Shaping a nanobody against a ribonuclease P protein

The target is the protein component of ribonuclease P from Candidatus Magasanikbacteria, or possibly one domain of it. The binder, a 126-residue nanobody, sits on a site made of strands, loops and parts of helices, where basic side chains mix with nonpolar ones.

Target sequence: MLAREYRISADKDIKRILKLGKRQSVPECSVYMMPNSVGHTRVCVVVASGVSKRAIVRNRLKRQAREVLRAAIFDGRLNRALDVVVMIRAASATITDEQRVGFYKKLFERCHILSS

Starting nanobody: QVQLVESGGGLVQAGDSLRLSCAASGRTSSDNDTGWFRQALGKEREFVAVIFGSNGGTYYTDSVKGRFTISRDNAKNTVYLQMNSLKPEDTAVYYCARTKSPFTVGTGRSAEYYYWGQGTQVTVSS

In silico complex, binder last:
Amino acid sequence: MLAREYRISADKDIKRILKLGKRQSVPECSVYMMPNSVGHTRVCVVVASGVSKRAIVRNRLKRQAREVLRAAIFDGRLNRALDVVVMIRAASATITDEQRVGFYKKLFERCHILSS
Amino acid sequence: QVQLVESGGGLVQAGDSLRLSCAASGRTSSDNDTGWFRQALGKEREFVAVIFGSNGGTYYTDSVKGRFTISRDNAKNTVYLQMNSLKPEDTAVYYCARTKSPFTVGTGRSAEYYYWGQGTQVTVSS
Repeated sequence: MLAREYRISADKDIKRILKLGKRQSVPECSVYMMPNSVGHTRVCVVVASGVSKRAIVRNRLKRQAREVLRAAIFDGRLNRALDVVVMIRAASATITDEQRVGFYKKLFERCHILSS
Repeated sequence: QVQLVESGGGLVQAGDSLRLSCAASGRTSSDNDTGWFRQALGKEREFVAVIFGSNGGTYYTDSVKGRFTISRDNAKNTVYLQMNSLKPEDTAVYYCARTKSPFTVGTGRSAEYYYWGQGTQVTVSS
């Protein structure tokens, strides 16, 4: 689980970011980004409606994305002042766990969330 | 390759309005993010506002929210900063800046911006 200071918890903040944030998308996920004033990156991972009706699948997908972000925090690579919402999309459920983790790392690096 | 030219600065009184323009030329995409920064005499450059090229989303520093509006005209490759209810604290050289790539998110950190204009002076007297 990510430390509280790195989490976006207010629903109004998540809603604002999904509406107004800069979006970058691939079939497997969308990344919504908004600058913030807190001085460090905060994150939220959500699963889009329709990805799976099974909670165990949805929770597994969330956990994998969070682990990539958590590892980046420990490595000091997540040092930008962005609020980031990661929306996991249905295509993410059709690839292997190994492919998915590697994919998240590449996407987050491409979006300048993680330093490479 | 990309040149940014600010205009619209001047001397005004507290409570007045000004509209700054940032005209971009050269090989650039309207999908890149454009920000405004300002630097008062003897102070570090600070973030004012950004508009995201891809969707027109905006973000403002707290001290200008409700008074300043960033907008764009993609046909003219120009970004505007409408400054209302100006205060003496708004006195600064105003710079526009643009990210190098549509994939770079313009934040409040100047390091995210690659192209910079030369600045336009705004002076607000009391």

Every structure and every change in binding described here is calculated, with no experiment behind it. Numbering runs sequentially along each chain and follows no antibody scheme. Each mutant is built on and compared with the template, the best design so far. Swapped residues always belong to the nanobody.

1. What happens with Asp33 to Phe in CDR1 and Thr107 to Ser in CDR3? Asp33 forms a salt bridge with the target's Lys22, and Thr107 lies against its Pro35 and Leu82. Computed binding goes down sharply. The mutant has no reliable placement on the target. Phenylalanine cannot pair with lysine's charge, a plausible cause, though the swaps are not tested apart.

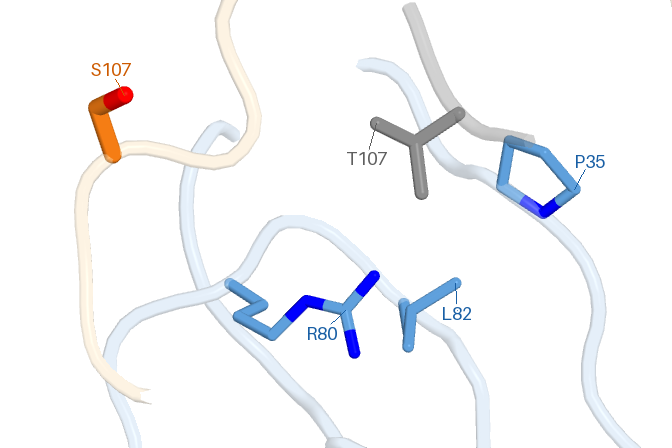
Thr107 to Ser, overlaid on the template's pose near target Pro35, Arg80 and Leu82, with the old side chain gray, the new one orange and target residues blue. These views use one predicted model apiece and draw its polar contacts as dashes; the discussion ignores those that don't recur across predictions.

2. How does Asp33 to Gln fare alongside Ser54 to Asn and Tyr59 to Lys, both in CDR2? Asp33 pairs with the target's Lys22, which Ser54 only grazes. Tyr59 covers target Met34, Pro35 and Asn36 and hydrogen-bonds to the Ser37 backbone. The trio is predicted to be strongly deleterious. No dependable pose emerges. Removing an acid and trading a ring for a positive charge may both suit this basic site poorly.

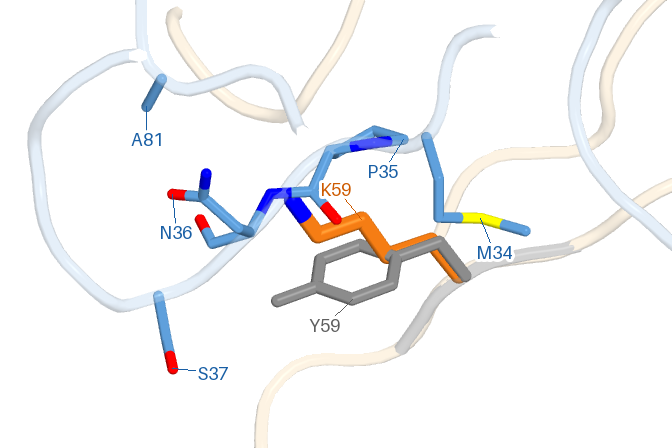
Tyr59 to Lys, overlaid on the template's pose near target Met34, Pro35, Asn36 and Ser37.

3. What comes of Asp31 to Glu, Phe52 to Trp and Phe103 to Tyr, one in each CDR? Asp31 brushes the target's Lys22, Phe52 rests on its Gly21, Lys22, Met34 and Pro35, and Phe103 meets its Gln24. Computed binding goes down. The pose is uncertain, so no new contacts can be read. Each swap keeps the residue's character but adds bulk, which may disturb the fit.

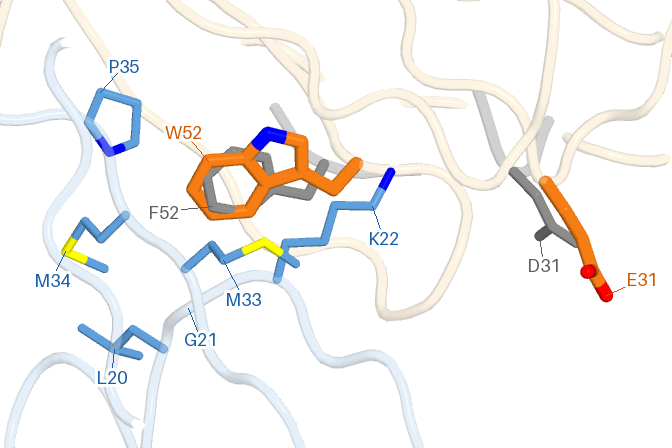
Phe52 to Trp and Asp31 to Glu, with target Gly21, Lys22, Met34 and Pro35.

4. What about Thr58 to Lys, Phe103 to Met and Arg109 to Lys? Thr58 skims the target's Met34, and Phe103 leans on its Gln24. Arg109 hydrogen-bonds to the backbone of target Asn79 but lies near the like-charged Arg80. Computed binding drops a long way. The model finds no convincing arrangement. The lost ring or the added positive charge could be responsible.

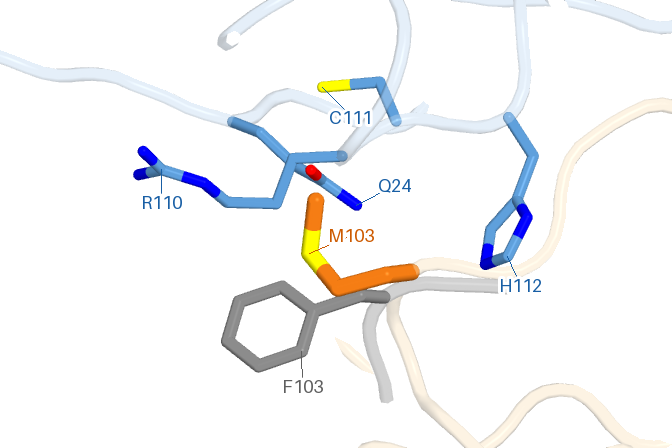
Phe103 to Met, overlaid on the template's pose near target Gln24, Arg110, Cys111 and His112.

5. What is the effect of Gly57 to Asn with Glu112 to Asp? Gly57, in CDR2, hardly reaches the target's Leu20, while Glu112, in CDR3, forms a salt bridge with its Arg80. The pair is predicted to be highly deleterious. The binder's position becomes unclear, and the contacts do not explain why, since aspartate keeps the charge.

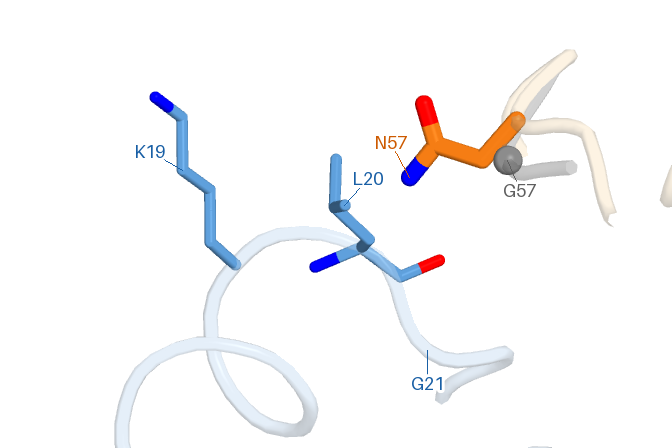
Gly57 to Asn, with target Lys19, Leu20 and Gly21.

6. How do Phe52 to Val, Gly106 to Val and Thr107 to Trp work together? All three old residues meet the target's Pro35: Phe52 as part of a broad contact, Gly106 faintly, and Thr107 along with target Leu82. Computed binding goes down steeply. No trustworthy pose remains. Valine would cover less surface than Phe52, and the two larger residues may crowd CDR3.

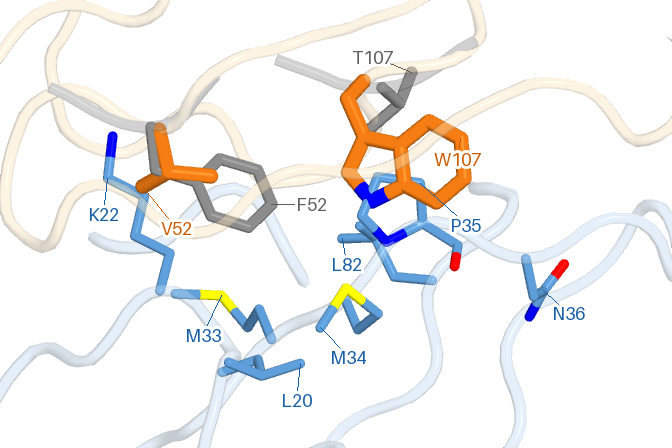
Phe52 to Val and Thr107 to Trp, overlaid on the template's pose near target Lys22, Met34, Pro35 and Leu82.

7. What follows from Ser54 to Asn, Gly108 to Pro and Glu112 to Asp? Ser54 and Gly108 make only glancing contact with the target's Lys22 and Pro35, respectively, and Glu112 pairs with its Arg80. Computed binding goes up, and this mutant becomes the template. Asn54 hydrogen-bonds to the target's Arg23 backbone, Pro108 settles against its Pro35, and Asp112 keeps the salt bridge. The binder's Pro102 also gains a backbone hydrogen bond to target Gln24. Fuller contact and a loop stiffened by proline are likely contributors. Asn54 and Asp112 each appeared in an earlier mutant that lost ground, so a combination's result is no verdict on each member.

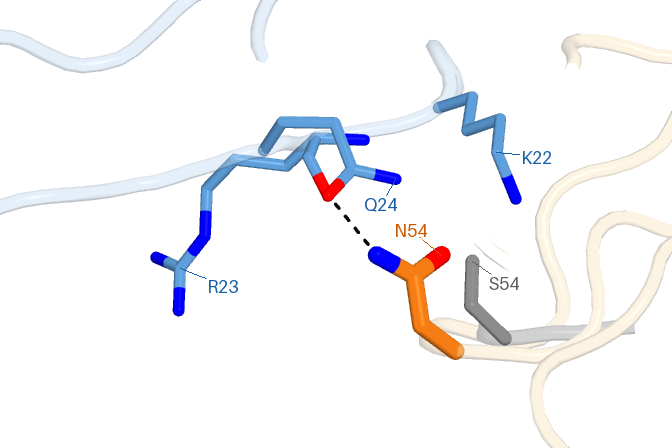
Ser54 to Asn, with target Lys22, Arg23 and Gln24.

8. What do Thr99 to Asn and Ser101 to Asp do in CDR3? Neither old residue touches the target consistently. The pair is predicted to be beneficial and joins the template. Asp101 forms a salt bridge with the target's Arg110, while Asn99 just brushes its Lys22. The binder's Asp31 and Thr104 gain backbone hydrogen bonds to that lysine. The new charge pair is the likeliest reason, although it is not isolated.

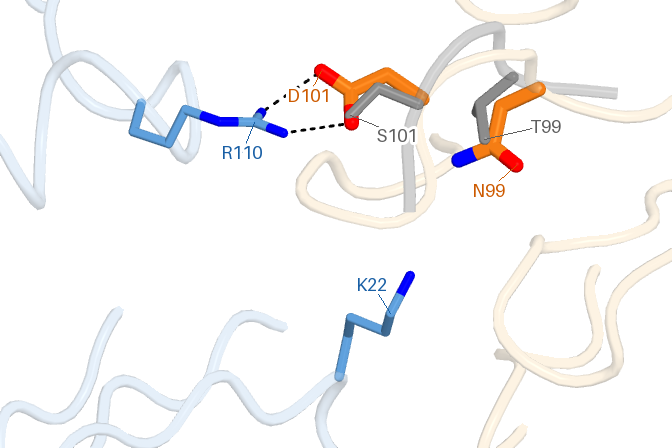
Ser101 to Asp and Thr99 to Asn, with target Lys22 and Arg110.

9. Where do Phe52 to Trp, Asp101 to Ser and Asp112 to Glu lead? Phe52 spans target Gly21, Lys22, Met34 and Pro35, and the aspartates pair with target Arg110 and Arg80. Computed binding falls heavily. Trp52 covers the same residues and Glu112 still reaches Arg80, but Ser101 has no lasting partner. The binder's Asp31 loses its bond to Lys22, and Tyr59 slips off Met34. The missing salt bridge probably matters, and the larger ring may displace Tyr59.

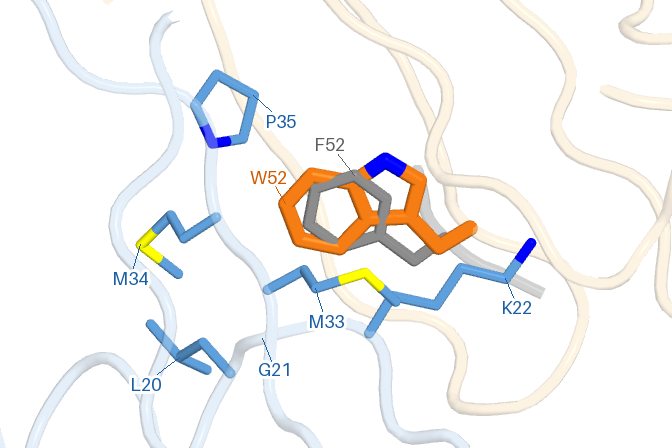
Phe52 to Trp, with target Gly21, Lys22, Met34 and Pro35.

10. What about Asn99 to Asp and Phe103 to Leu? Asn99 is at the fringe of the target's Lys22, and Phe103 now lies against its Gln24 and Arg110. The prediction is strongly deleterious. The complex cannot be modelled with confidence. Leucine may fit less well than a flat ring, but the new acid could also be at fault.

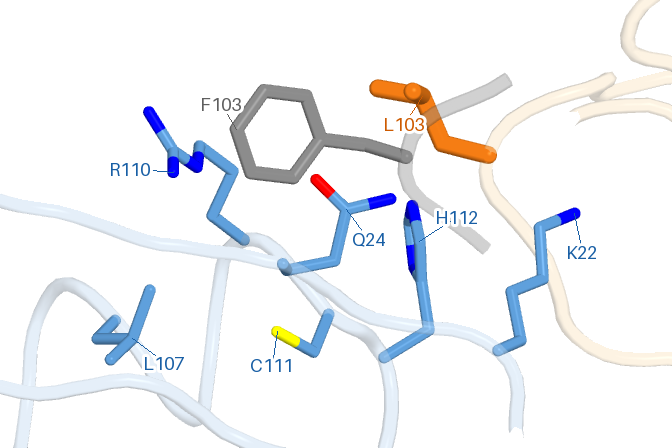
Phe103 to Leu, with target Gln24, Arg110, Cys111 and His112.

11. How does the binder respond to Thr104 to Gln and Arg109 to Ser? Thr104 has a backbone hydrogen bond to the target's Lys22 and touches its His112. Arg109 lies against target Arg80 despite their like charges. The pair is predicted to be roughly neutral, so the template stays. Gln104 keeps the His112 contact but not the Lys22 bond, Ser109 has no steady partner, and the binder's Asp101 gains a hydrogen bond to His112. That bond and reduced repulsion may offset the losses.

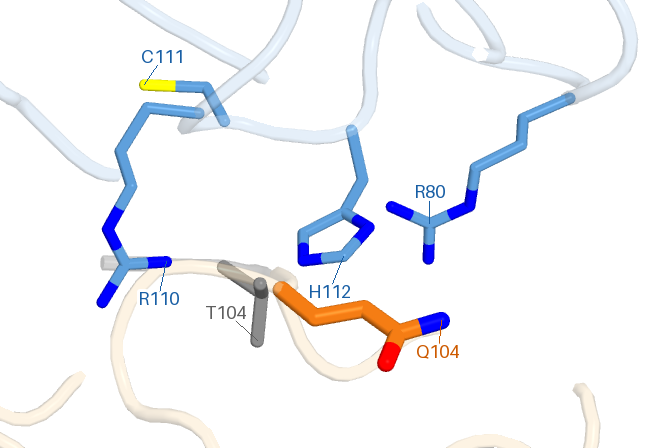
Thr104 to Gln, with target Arg80, Arg110, Cys111 and His112.

12. What results from Asp33 to Phe with Tyr59 to Trp? Asp33 holds its salt bridge to the target's Lys22, and Tyr59 rests on its Met34 and Pro35. Computed binding goes far down. No firm pose is found. Every mutant replacing Asp33 has fared this way, suggesting that its charge matters, though another swap always came with it.

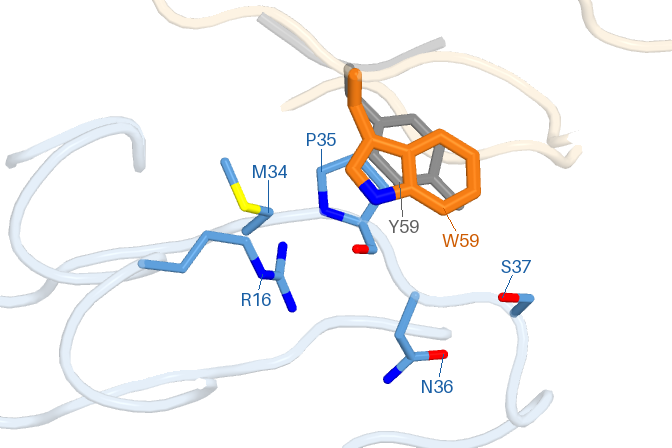
Tyr59 to Trp, with target Met34, Pro35, Asn36 and Ser37.

13. What is the effect of Tyr59 to Arg and Val105 to Asp? Tyr59 covers target Met34 and Pro35. Val105 nestles among target Lys22, Met33 and Leu82, with a backbone hydrogen bond to Arg80. These swaps are predicted to be severely deleterious. The docking becomes unreliable. Both put charges on largely nonpolar surfaces, where shedding water is probably costly.

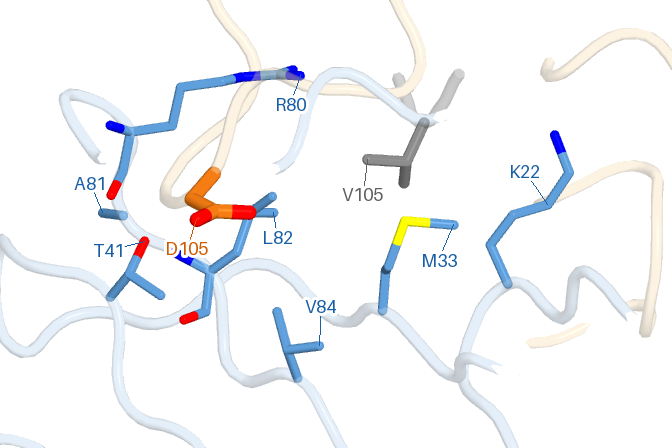
Val105 to Asp, overlaid on the template's pose near target Lys22, Met33, Arg80 and Leu82.

14. How do Pro102 to Glu and Asp112 to Ser fare? Pro102 makes backbone hydrogen bonds to the target's Lys22 and Gln24, and Asp112 pairs with its Arg80. Computed binding takes a large step down. The resulting pose is doubtful. Serine cannot form the salt bridge, and losing proline may loosen the loop.

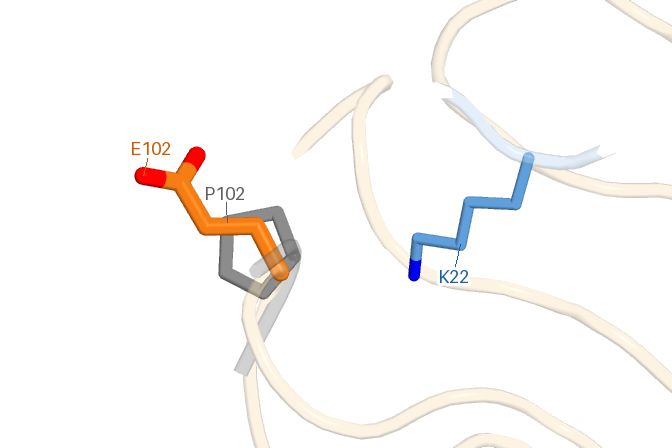
Pro102 to Glu, with target Lys22.

15. What happens with Gly57 to Asn and Thr107 to Gly? Gly57 scarcely meets the target's Leu20, and Thr107 sits against its Pro35. Computed binding goes up, and both swaps enter the template. Asn57 rests on Leu20 and hydrogen-bonds to its backbone, while Gly107 only skims the target. The binder's Tyr59 regains target Asn36 and Ser37, and Asp101 leans on target His112. Phe52 leaves Lys22, Pro102 loses its Gln24 bond, and Arg109's charge moves away from Arg80. Glycine may let the loop resettle. Asn57 was also in mutant 5, so any benefit from it seems to depend on context.

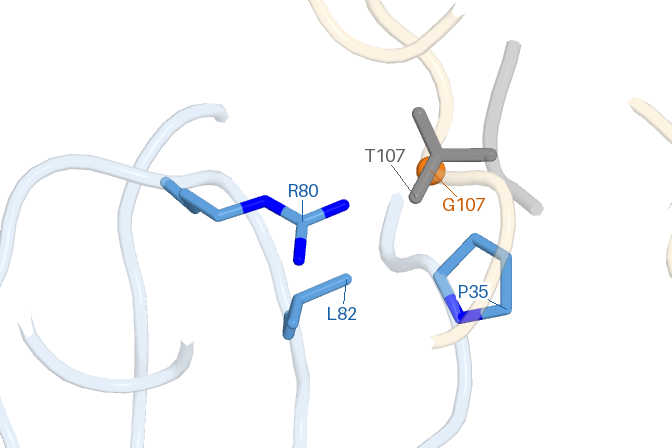
Thr107 to Gly, with target Pro35, Arg80 and Leu82.

Mutant 15 is the best design overall, with a confidently modelled interface and far better predicted binding than the start. It carries Ser54 to Asn, Gly57 to Asn, Thr99 to Asn, Ser101 to Asp, Thr107 to Gly, Gly108 to Pro and Glu112 to Asp.

Final nanobody: QVQLVESGGGLVQAGDSLRLSCAASGRTSSDNDTGWFRQALGKEREFVAVIFGNNGNTYYTDSVKGRFTISRDNAKNTVYLQMNSLKPEDTAVYYCARNKDPFTVGGPRSADYYYWGQGTQVTVSS

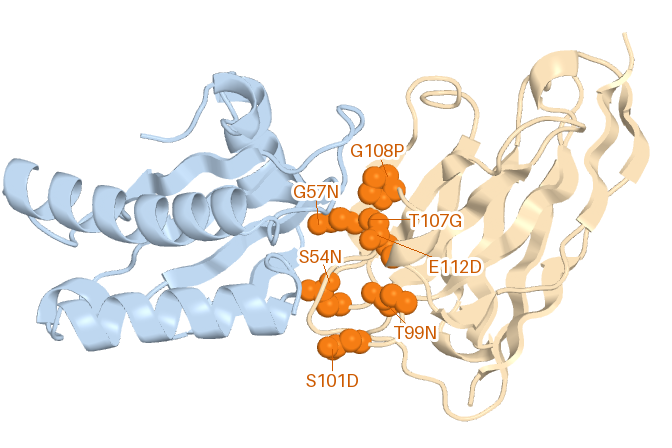
The whole final complex, with the target pale blue, the binder pale orange and side chains that differ from the start as orange spheres.

What does this target want from a binder? The predictions favor acids at binder positions 33, 101 and 112, facing the target's Lys22, Arg110 and Arg80. They favor Phe52 and Tyr59 over target Met34 and Pro35, Phe103 against target Gln24 and Arg110, and a small nonpolar Val105 beside target Met33 and Leu82. Asparagines at binder positions 54 and 57 suit the target's stretch from Leu20 to Arg23. In CDR3, the favored loop has prolines at 102 and 108 and glycine at 107, while 104 and 109 appear more tolerant.

The predictions disfavor removing those acids, replacing or enlarging the aromatic rings, and putting charges at binder positions 59 or 105. Because every swap came with others, these preferences are inferred from combinations.